# Fitting a Nanobody to a Hydrophobic Sheet on a NAC Domain

A β-sheet covered in nonpolar side chains poses a problem of fit. Burying such a surface is favorable, but hydrophobic contacts have little directionality, so a binder must define its position largely through shape while accommodating the polar groups nearby. The site considered here belongs to a NAC domain-containing protein from *Leersia perrieri*, and the binder is a nanobody of 113 residues.

Target sequence: MSEFVFDRVPPKDTENLIHHADLYGGEPNDLAGMFAPVERCDNGDRFFFTSCKQHNESERKAGDGTWVRLSNMEVKNDEGVKVGETQSFRFKKDGMYTEWLMEEHHCAVQQAVASEEEPVICRMYML

Starting nanobody: QVQLQESGGGLVQPGGSLRLSCAASGTDYIPLYMGWYRQAPGKERELVASIIFLFFKYYAESVEGRFTISRDNVKNTLYLQMNSLKPEDTAMYYCRDFLSDSWGQGTQVTVSS

Folding the sequences together gives this model.
């Protein structure tokens, strides 16, 4: 299936593992219909470079559902220096958790950036 | 402006090893998604390996098991460890930052008996 899809996609898109799109602008089922997963990944991974406006909250609204945070973990390099944080989420809709999972990868150096929007790399996948 | 500088290329015999480095500089930029490409004479540039953050590594089938991509976020440097080199690995190797779509100038790797 994915081989035929890639034969019709421009070369730049087939080489780029990250989609530049608003992960929070649609529900995961809809996003999965619009954005191809990574070809060599068993979990149907899709990566998004997006902006997070609600990084201080435990939930991320998307369509009629919500990404609910499951964990927040510091990421350190081999020298023990903090290089980022990874937050994991599960999508909940109509009162029920779905099989959609998401990770937000935040670069450490932290933003402390002045902007309310924080650029993040998100991994979206299914159990 | 993000600038990428490759180094570590050279001439090596089949079965040998090289380690390529790509130093990134830029005060307001932290590259989270980078990769190594190569271009042999008369061929199109092809993706060899890429890394998202520190964890998600992807390799072309032709180099899997022989090449290792890694990144040092403190030094802002991308690496490609190339082992068990073959003549068909001969190419100009380029690093790329996908988010800014920036490329280095390349470093030549030549594998010759």
């Amino acid at each position: 299936m994915s081989e035929f899809v890639f034969d019709r996609v421009p070369p730049k898109d087939t080489e780029n593992l990250i989609h530049h799109a608003d992960l929070y602008g649609g529900e995961p089922n809809d996003l999965a219909g619009m954005f191809a997963p990574v070809e060599r990944c068993d979990n149907g991974d899709r990566f998004f470079f997006t902006s997070c406006k609600q990084h201080n909250e435990s939930e991320r609204k998307a369509g009629d559902g919500t990404w609910v945070r499951l964990s927040n973990m510091e990421v350190k390099n081999d020298e023990g220096v903090k290089v980022g944080e990874t937050q994991s989420f599960r999508f909940k809709k109509d009162g029920m958790y779905t099989e959609w999972l998401m990770e937000e990868h935040h670069c450490a150096v932290q933003q402390a950036v002045a902007s309310e929007e924080e650029p993040v790399i998100c991994r979206m996948y299914m159990l | 402006q993000v600038q990428l500088q490759e180094s570590g290329g050279g001439l090596v015999q089949p079965g040998g090893s090289l380690r390529l480095s790509c130093a990134a500089s830029g005060t307001d930029y932290i590259p989270l998604y980078m990769g190594w490409y190569r271009q042999a004479p008369g061929k199109e540039r092809e993706l060899v390996a890429s890394i998202i953050f520190l964890f998600f590594k992807y390799y072309a089938e032709s180099v899997e098991g022989r090449f290792t991509i890694s990144r040092d976020n403190v030094k802002n440097t991308l690496y490609l460890q190339m082992n068990s080199l073959k003549p068909e690995d001969t190419a100009m190797y380029y690093c790329r930052d996908f988010l800014s779509d920036s490329w280095g100038q390349g470093t030549q790797v030549t594998v010759s008996s």

Numbering is sequential along each chain and follows no antibody scheme. At the start, the nanobody's CDR2 loop covers target F47, V75 and H105, CDR1 reaches target L17, I18 and C107, and CDR3 meets target F49. All structures and binding effects described here are computed, and would need confirming by experiment. Each round mutates the parent sequence, meaning the best design so far, and is judged against it.

## Round 1: F53->Y

The predicted consequence of F53->Y is preserved binding. The ring stays against target H105, trades V75 for C107, and hydrogen-bonds to the H106 backbone. As the pose shifts, binder Y33 loses its hydrogen bond to the backbone of target L17. Gains and losses plausibly cancel, and the parent sequence is unchanged.

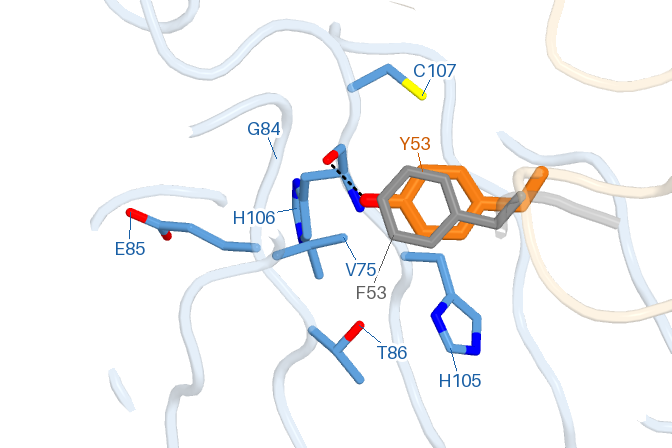
F53->Y, with the old side chain in gray, the new one in orange, and target residues including V75, H105, H106 and C107 in blue. Only one of the repeated predictions is pictured each time, with dashes for its possible hydrogen bonds; the text counts only contacts that most of the models share.

## Round 2: Y58->T

By the model's reckoning, the Y58->T variant binds about as well as the parent sequence. Tyrosine in this CDR2 position lies against target L17, V38 and F47, whereas the shorter threonine makes no lasting contact. The contacts do not explain why this loss costs so little. The mutation is not kept.

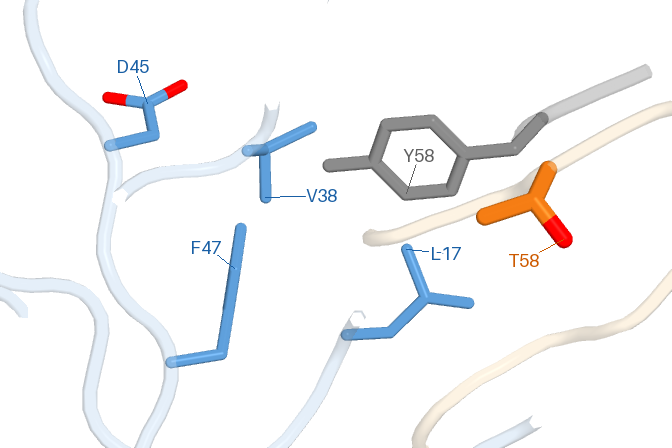
Y58->T beside target L17, V38, D45 and F47.

## Round 3: S50->T

For this binder, S50->T is predicted to be binding-neutral. Threonine adds a methyl group in CDR2 and turns a glancing contact with target L17 into proper packing, with some shift in pose. The extra burial is presumably too small to matter, and serine stays.

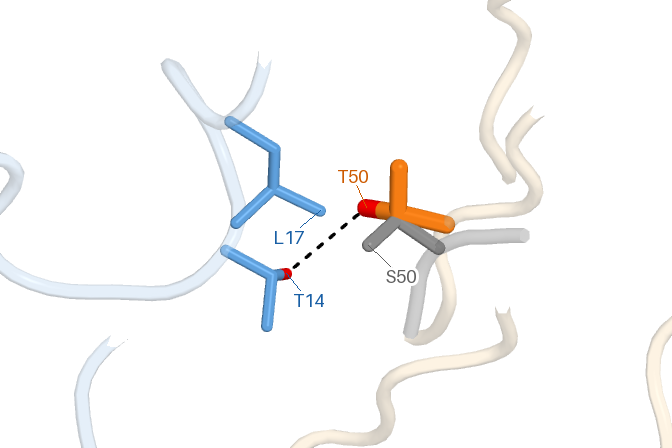
S50->T near target T14 and L17.

## Round 4: Y29->F/Y58->F

The computed consequence of Y29->F/Y58->F is stronger binding. Each mutation removes a hydroxyl. Position 29, in CDR1, has no steady contact before or after. Binder F58 keeps target L17 and meets F6 in place of V38 and F47, while neighboring binder K57 gains a backbone hydrogen bond with target F6. A less polar ring may be easier to bury here, but neither mutation is tested alone. Both enter the parent sequence.

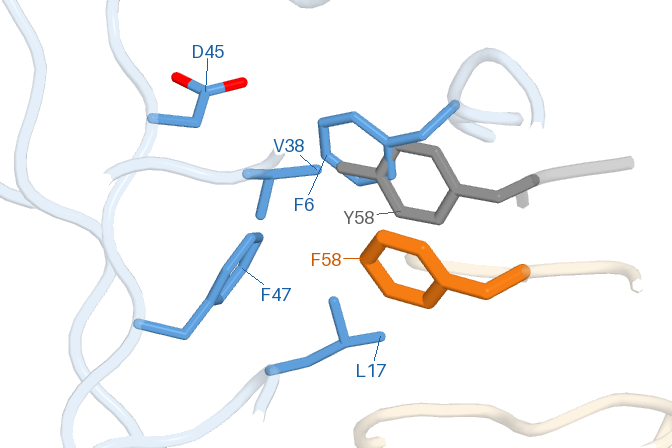
Y58->F among target F6, L17, V38 and F47.

## Round 5: F53->L

The model rates the F53->L variant a far weaker binder than the parent sequence. Binder F53 rests on target V75 and V83, and with leucine the nanobody cannot be placed reliably. Since leucine is also hydrophobic, the inference is that the flat ring's shape matters. F53 is retained.

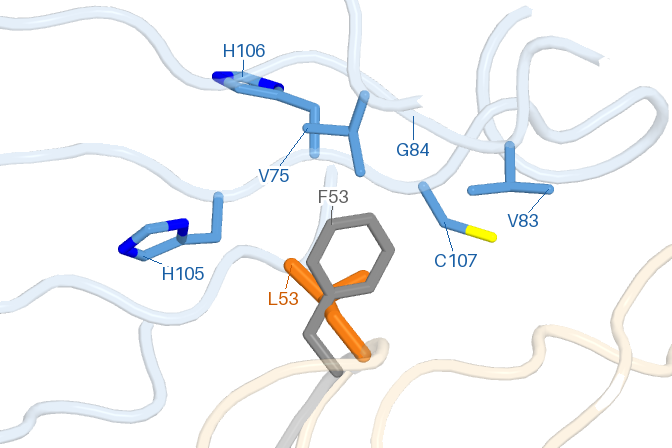
F53->L with target V75, V83, H105 and C107.

## Round 6: Y33->N/F56->Y

For this binder, Y33->N/F56->Y is expected to hinder binding. In CDR1, asparagine gives up tyrosine's packing against target I18 and only grazes I121. In CDR2, Y56 keeps target F47, H105 and R123, loses F4, and adds a hydrogen bond to E103. The nanobody adopts a different pose, in which the new bond may not repay the lost nonpolar contact. The pair is dropped.

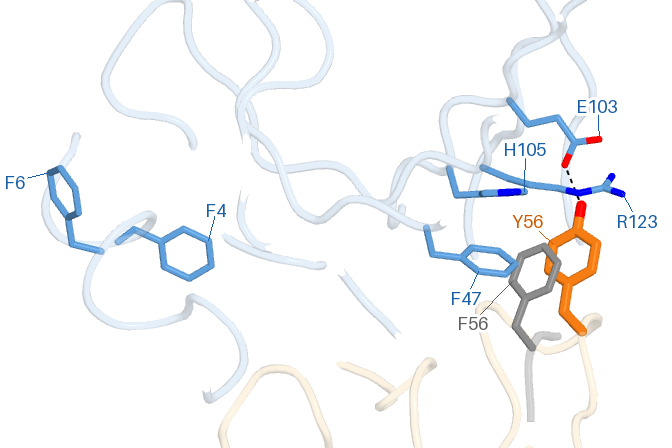
F56->Y with target F4, F47, E103, H105 and R123.

## Round 7: L54->P

The predicted result of L54->P is much stronger binding. Leucine touches target V83, whereas proline sits against V75 and H105. Other binder residues also gain partners: L32 reaches target F49, I52 reaches target L17, and F53 reaches target H106. Proline restricts backbone rotation, so it may hold CDR2 in a shape that matches the sheet. This variant becomes the parent sequence.

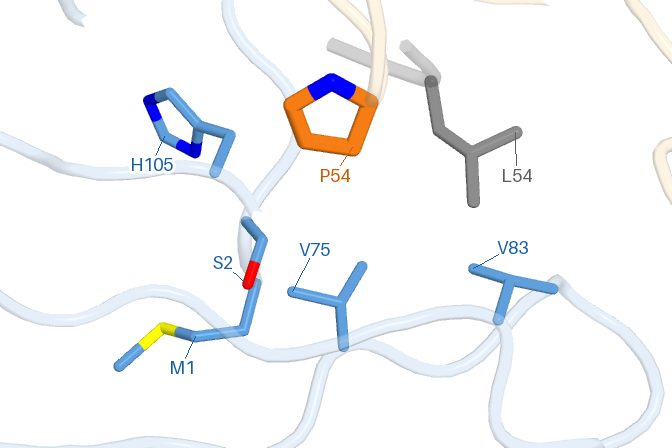
L54->P beside target V75, V83 and H105.

## Round 8: P31->F/L99->V

By the model's reckoning, P31->F/L99->V gives a weaker binder than the parent sequence. Phenylalanine in CDR1 only brushes target C107, as proline does, and valine in CDR3 still meets target F49. The pose shifts, however, drawing binder Y33 and I52 away from target L17. A looser CDR1 or a shorter CDR3 side chain could be responsible. Neither mutation is kept.

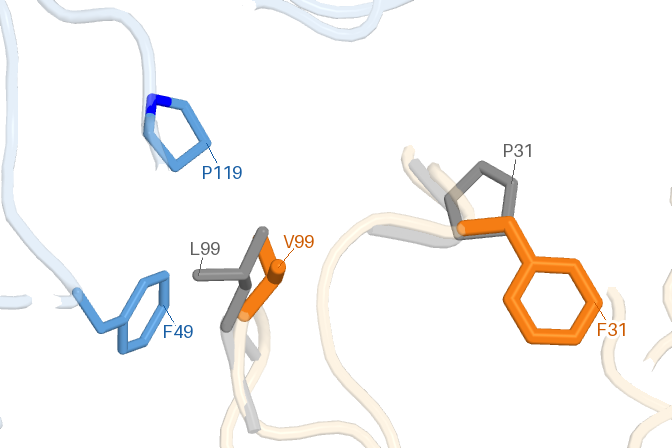
P31->F/L99->V with target F49 and P119, the old binder laid onto the new pose.

## Round 9: F53->Q/R96->D

F53->Q/R96->D is predicted to hinder binding severely. In the parent sequence, F53 lies across target V83, H105, H106 and C107, and R96 of CDR3 forms a salt bridge with target D13. The variant has no dependable pose. Replacing the ring with a polar amide and bringing a negative charge toward D13 are both plausible causes. The pair is discarded.

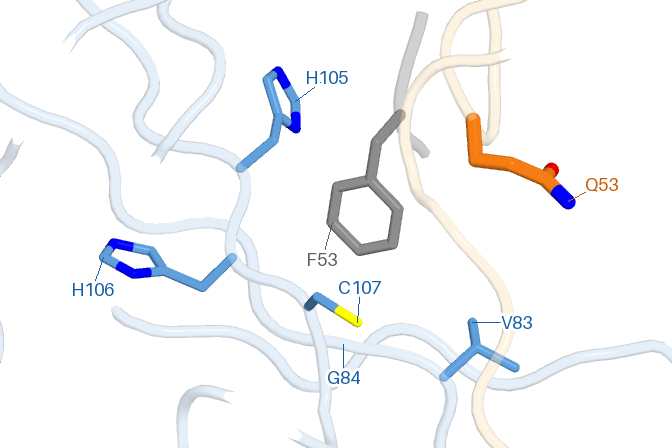
F53->Q with target V83, H105, H106 and C107.

## Round 10: P54->L/F58->N

The modelled consequence of P54->L/F58->N is greatly weakened binding. Leucine only skims target V75, K76 and V83, and asparagine keeps target L17 but loses V38 and F47. Binder F53 also slips off target H106 and C107. Undoing the proline of round 7 probably contributes, although the share due to N58 is unknown. The parent sequence stands.

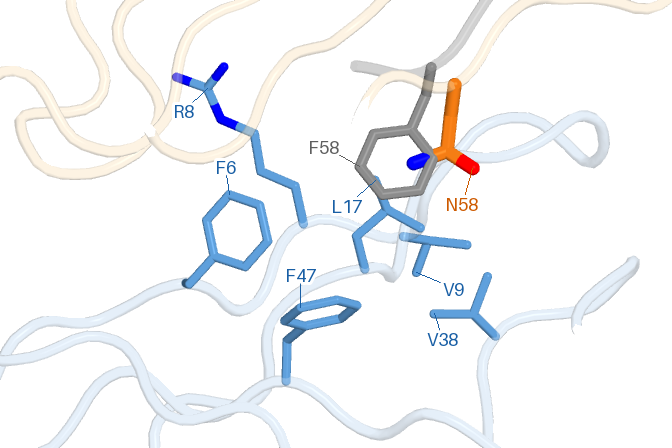
F58->N near target F6, L17, V38 and F47.

## Round 11: F29->Y/S50->T

The model makes the F29->Y/S50->T variant a far weaker binder than the parent sequence. Binder Y29 lightly touches target Q110, while binder T50 packs against target T14 and hydrogen-bonds to it. In the shifted pose, binder L32 loses target F49 and I121, and binder Y33 loses its packing on target L17. S50->T is neutral in round 3, which casts suspicion on Y29, but that test uses a different parent sequence. Neither mutation is adopted.

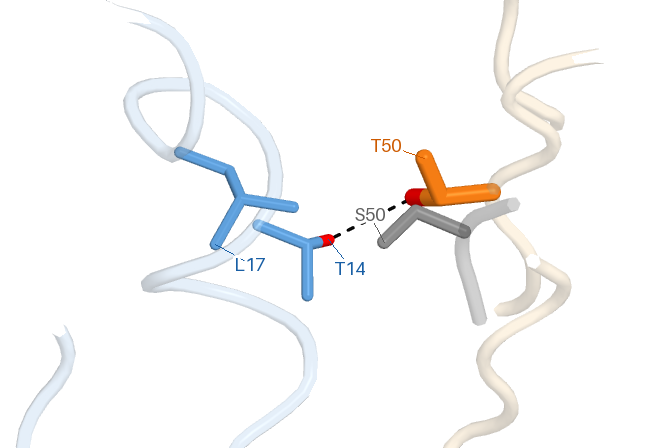
S50->T alongside target T14 and L17.

## Round 12: F53->W/F98->Y

For this binder, F53->W/F98->Y is computed to hinder binding. Tryptophan keeps the phenylalanine's partners and adds target V75 and G84, while position 98 in CDR3 remains marginal, near target E15. Elsewhere, binder L32 leaves target F49, and binder R96 loses its salt bridge with target D13. The larger ring may gain local contact at the expense of the wider fit. The pair is set aside.

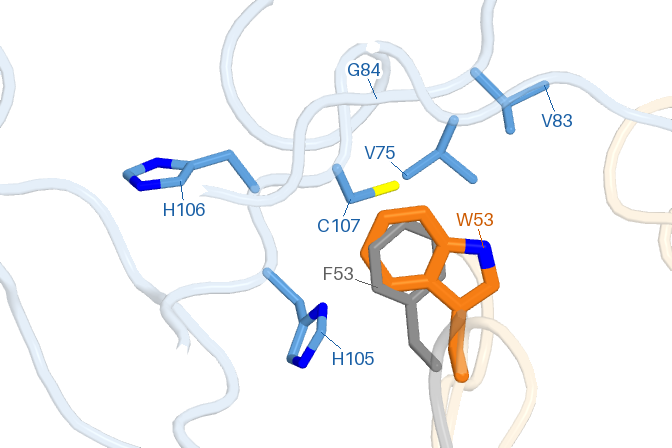
F53->W with target V75, V83, G84, H105, H106 and C107.

## Round 13: F53->M

The predicted consequence of F53->M is a large loss of binding. Phenylalanine's seat on target V83 and H105 through C107 gives way to no reliable placement. Methionine is nonpolar but flexible, and its result, like leucine's, suggests that this patch favors a rigid aromatic face. F53 stays.

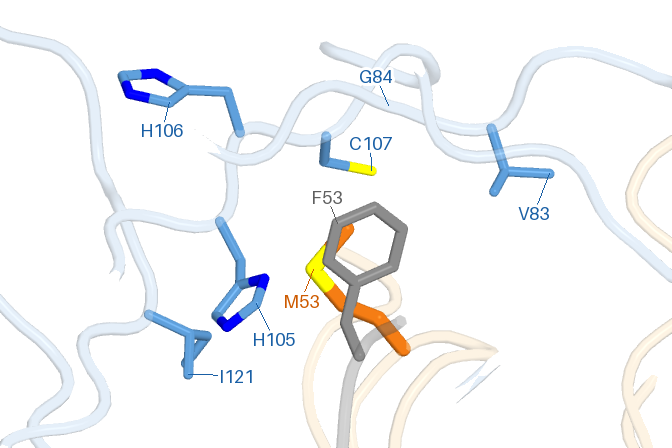
F53->M with target V83, H105, C107 and I121.

## Round 14: I52->F/F58->I

By the model's estimate, the I52->F/F58->I variant binds more weakly than the parent sequence. In CDR2, F52 keeps target I18, F47 and I121 but loses L17, while I58 keeps target L17 but loses V38 and F47. Binder Y33 also parts from target L17. Exchanging the branched and aromatic shapes preserves composition but apparently spoils the fit, and the variant is dropped.

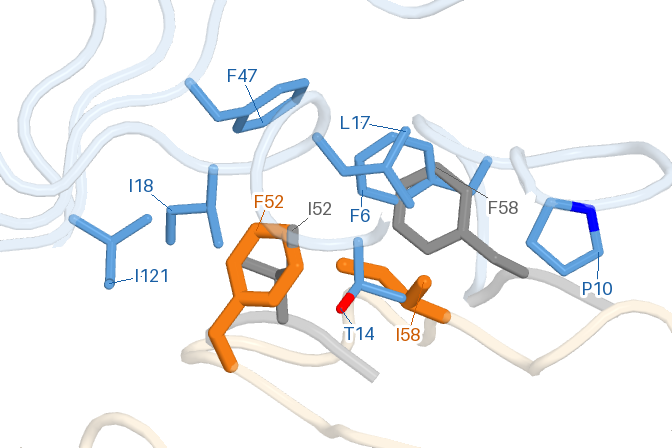
I52->F/F58->I among target L17, I18, F47 and I121.

## Round 15: I52->V/F53->W

I52->V/F53->W is expected to hinder binding greatly. The smaller valine holds target I18 and I121 but no longer reaches L17 or F47, while tryptophan again spreads onto target V75 and G84. The shifted pose breaks binder Y33's hydrogen bond to target L17 and brings binder D72 near the like-charged target E79. Lost packing and repulsion may both contribute. Neither mutation is kept.

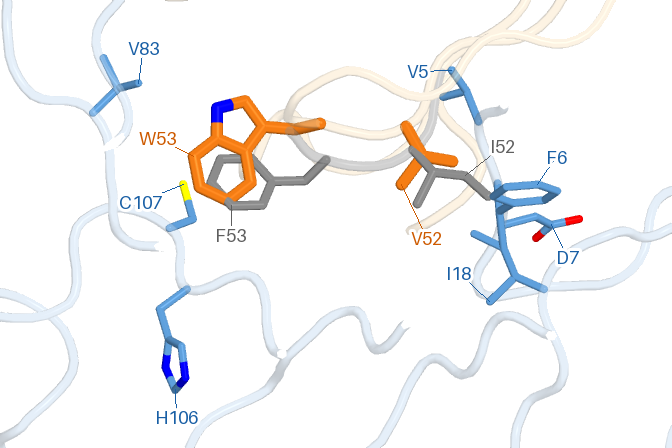
I52->V/F53->W with target I18, V83, H106 and C107.

## Round 16: P54->L/L99->Q

The computed result of P54->L/L99->Q is much weaker binding. Leucine returns to target V83, abandoning V75 and H105, and polar glutamine scarcely reaches target F49, which binder L99 covers. Binder I52 also loses target L17. The outcome fits a role for proline in shaping CDR2, although glutamine may add its own cost. The parent sequence is unchanged.

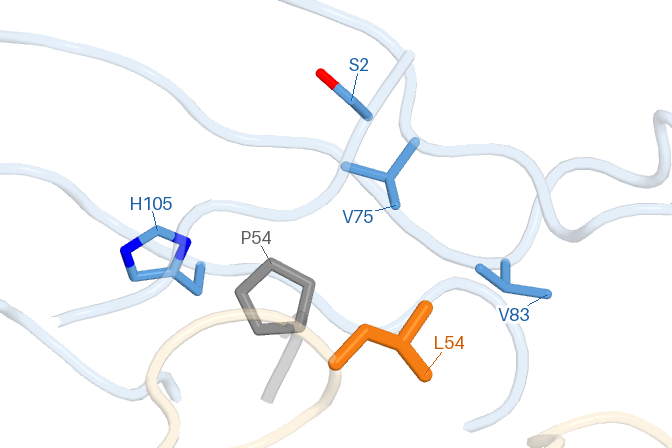
P54->L beside target V75, V83 and H105.

## Round 17: K57->F/R96->L

By the model's reckoning, the K57->F/R96->L variant is a stronger binder than the parent sequence. Position 57 in CDR2 makes no stable contact in either form. Position 96 exchanges its salt bridge with target D13 for packing against target P11. As the pose shifts, binder F98 also meets P11, and framework R45 hydrogen-bonds to the backbone of target V9 and P10.

Salt bridges carry a desolvation cost, so nonpolar contact with this target loop may be the better bargain, though the two mutations are not separated. Both are carried forward.

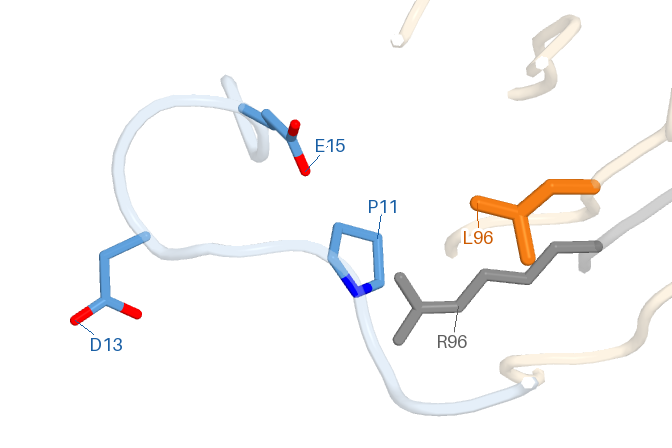
R96->L near target P11, D13 and E15.

## Round 18: D28->Y/F55->I

For this binder, D28->Y/F55->I is predicted to hinder binding sharply. In the parent sequence, D28 of CDR1 has no regular partner, and F55 of CDR2 leans on target V75. The variant cannot be positioned with confidence, so its contacts cannot show whether the lost ring or the altered CDR1 is responsible. The pair is rejected.

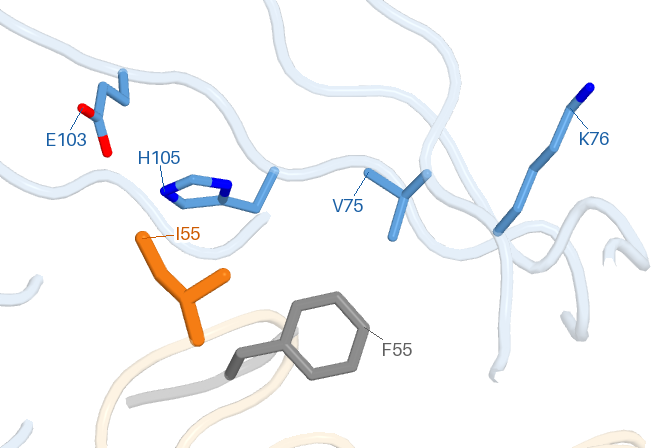
F55->I with target V75, K76, E103 and H105, the variant laid onto the earlier design's pose.

## Round 19: F29->Y/P54->S

The modelled consequence of F29->Y/P54->S is greatly weakened binding. Binder F29 only grazes target Q111, whereas binder P54 fits against target V75 and H105. No trustworthy pose emerges for the variant. Serine plausibly loosens CDR2 and removes nonpolar surface, although the added hydroxyl at position 29 may also matter. The parent sequence is retained.

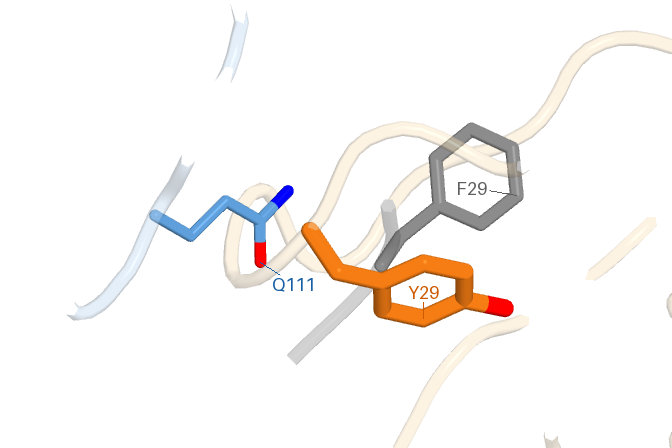
F29->Y near target Q111, the variant laid onto the earlier design's pose.

## The resulting design

The best design comes from round 17 and carries Y29->F/L54->P/K57->F/Y58->F/R96->L. It is predicted to bind far better than the starting nanobody, and its interface is modelled with confidence.

Final nanobody: QVQLQESGGGLVQPGGSLRLSCAASGTDFIPLYMGWYRQAPGKERELVASIIFPFFFFYAESVEGRFTISRDNVKNTLYLQMNSLKPEDTAMYYCLDFLSDSWGQGTQVTVSS

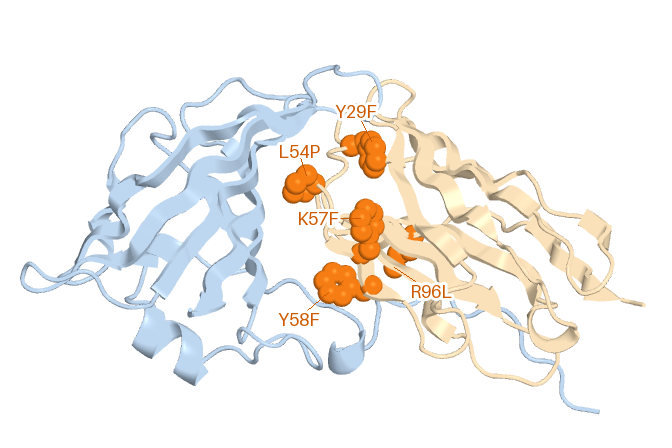
The whole final complex, with the target in pale blue, the binder in pale orange, and side chains that differ from the start as orange spheres.

## What this target wants from a binder

The predictions favor a hydrophobic, closely fitted CDR2. The clearest evidence, from single mutations, supports proline at 54 against target V75 and H105, and an aromatic ring at 53 over target V83 and H105 through C107. Phenylalanine serves there, and tyrosine is tolerated in the starting design. Binder I52, F56 and F58 surround target F47, although the neutral Y58->T result shows that a ring at 58 is not always needed.

Around this core, the favored design places binder L32 and L99 on target F49, and binder Y33 on target L17 and I18. Nonpolar binder L96 and F98 cover target P11, while framework residues, including R45, hydrogen-bond to the backbone of the target's N-terminal loop. Binder F29 and F57 accompany predicted gains, but their separate value is unknown.

The predictions argue most directly against leucine or methionine at 53 and against giving up proline at 54. Tryptophan at 53, resizing I52, tyrosine at 29, and replacing Y33, F55 or L99 also fare poorly, though only paired mutations test them. Added bulk or a new hydrogen bond is generally disfavored when it comes with the loss of established packing on target L17, F47 or F49.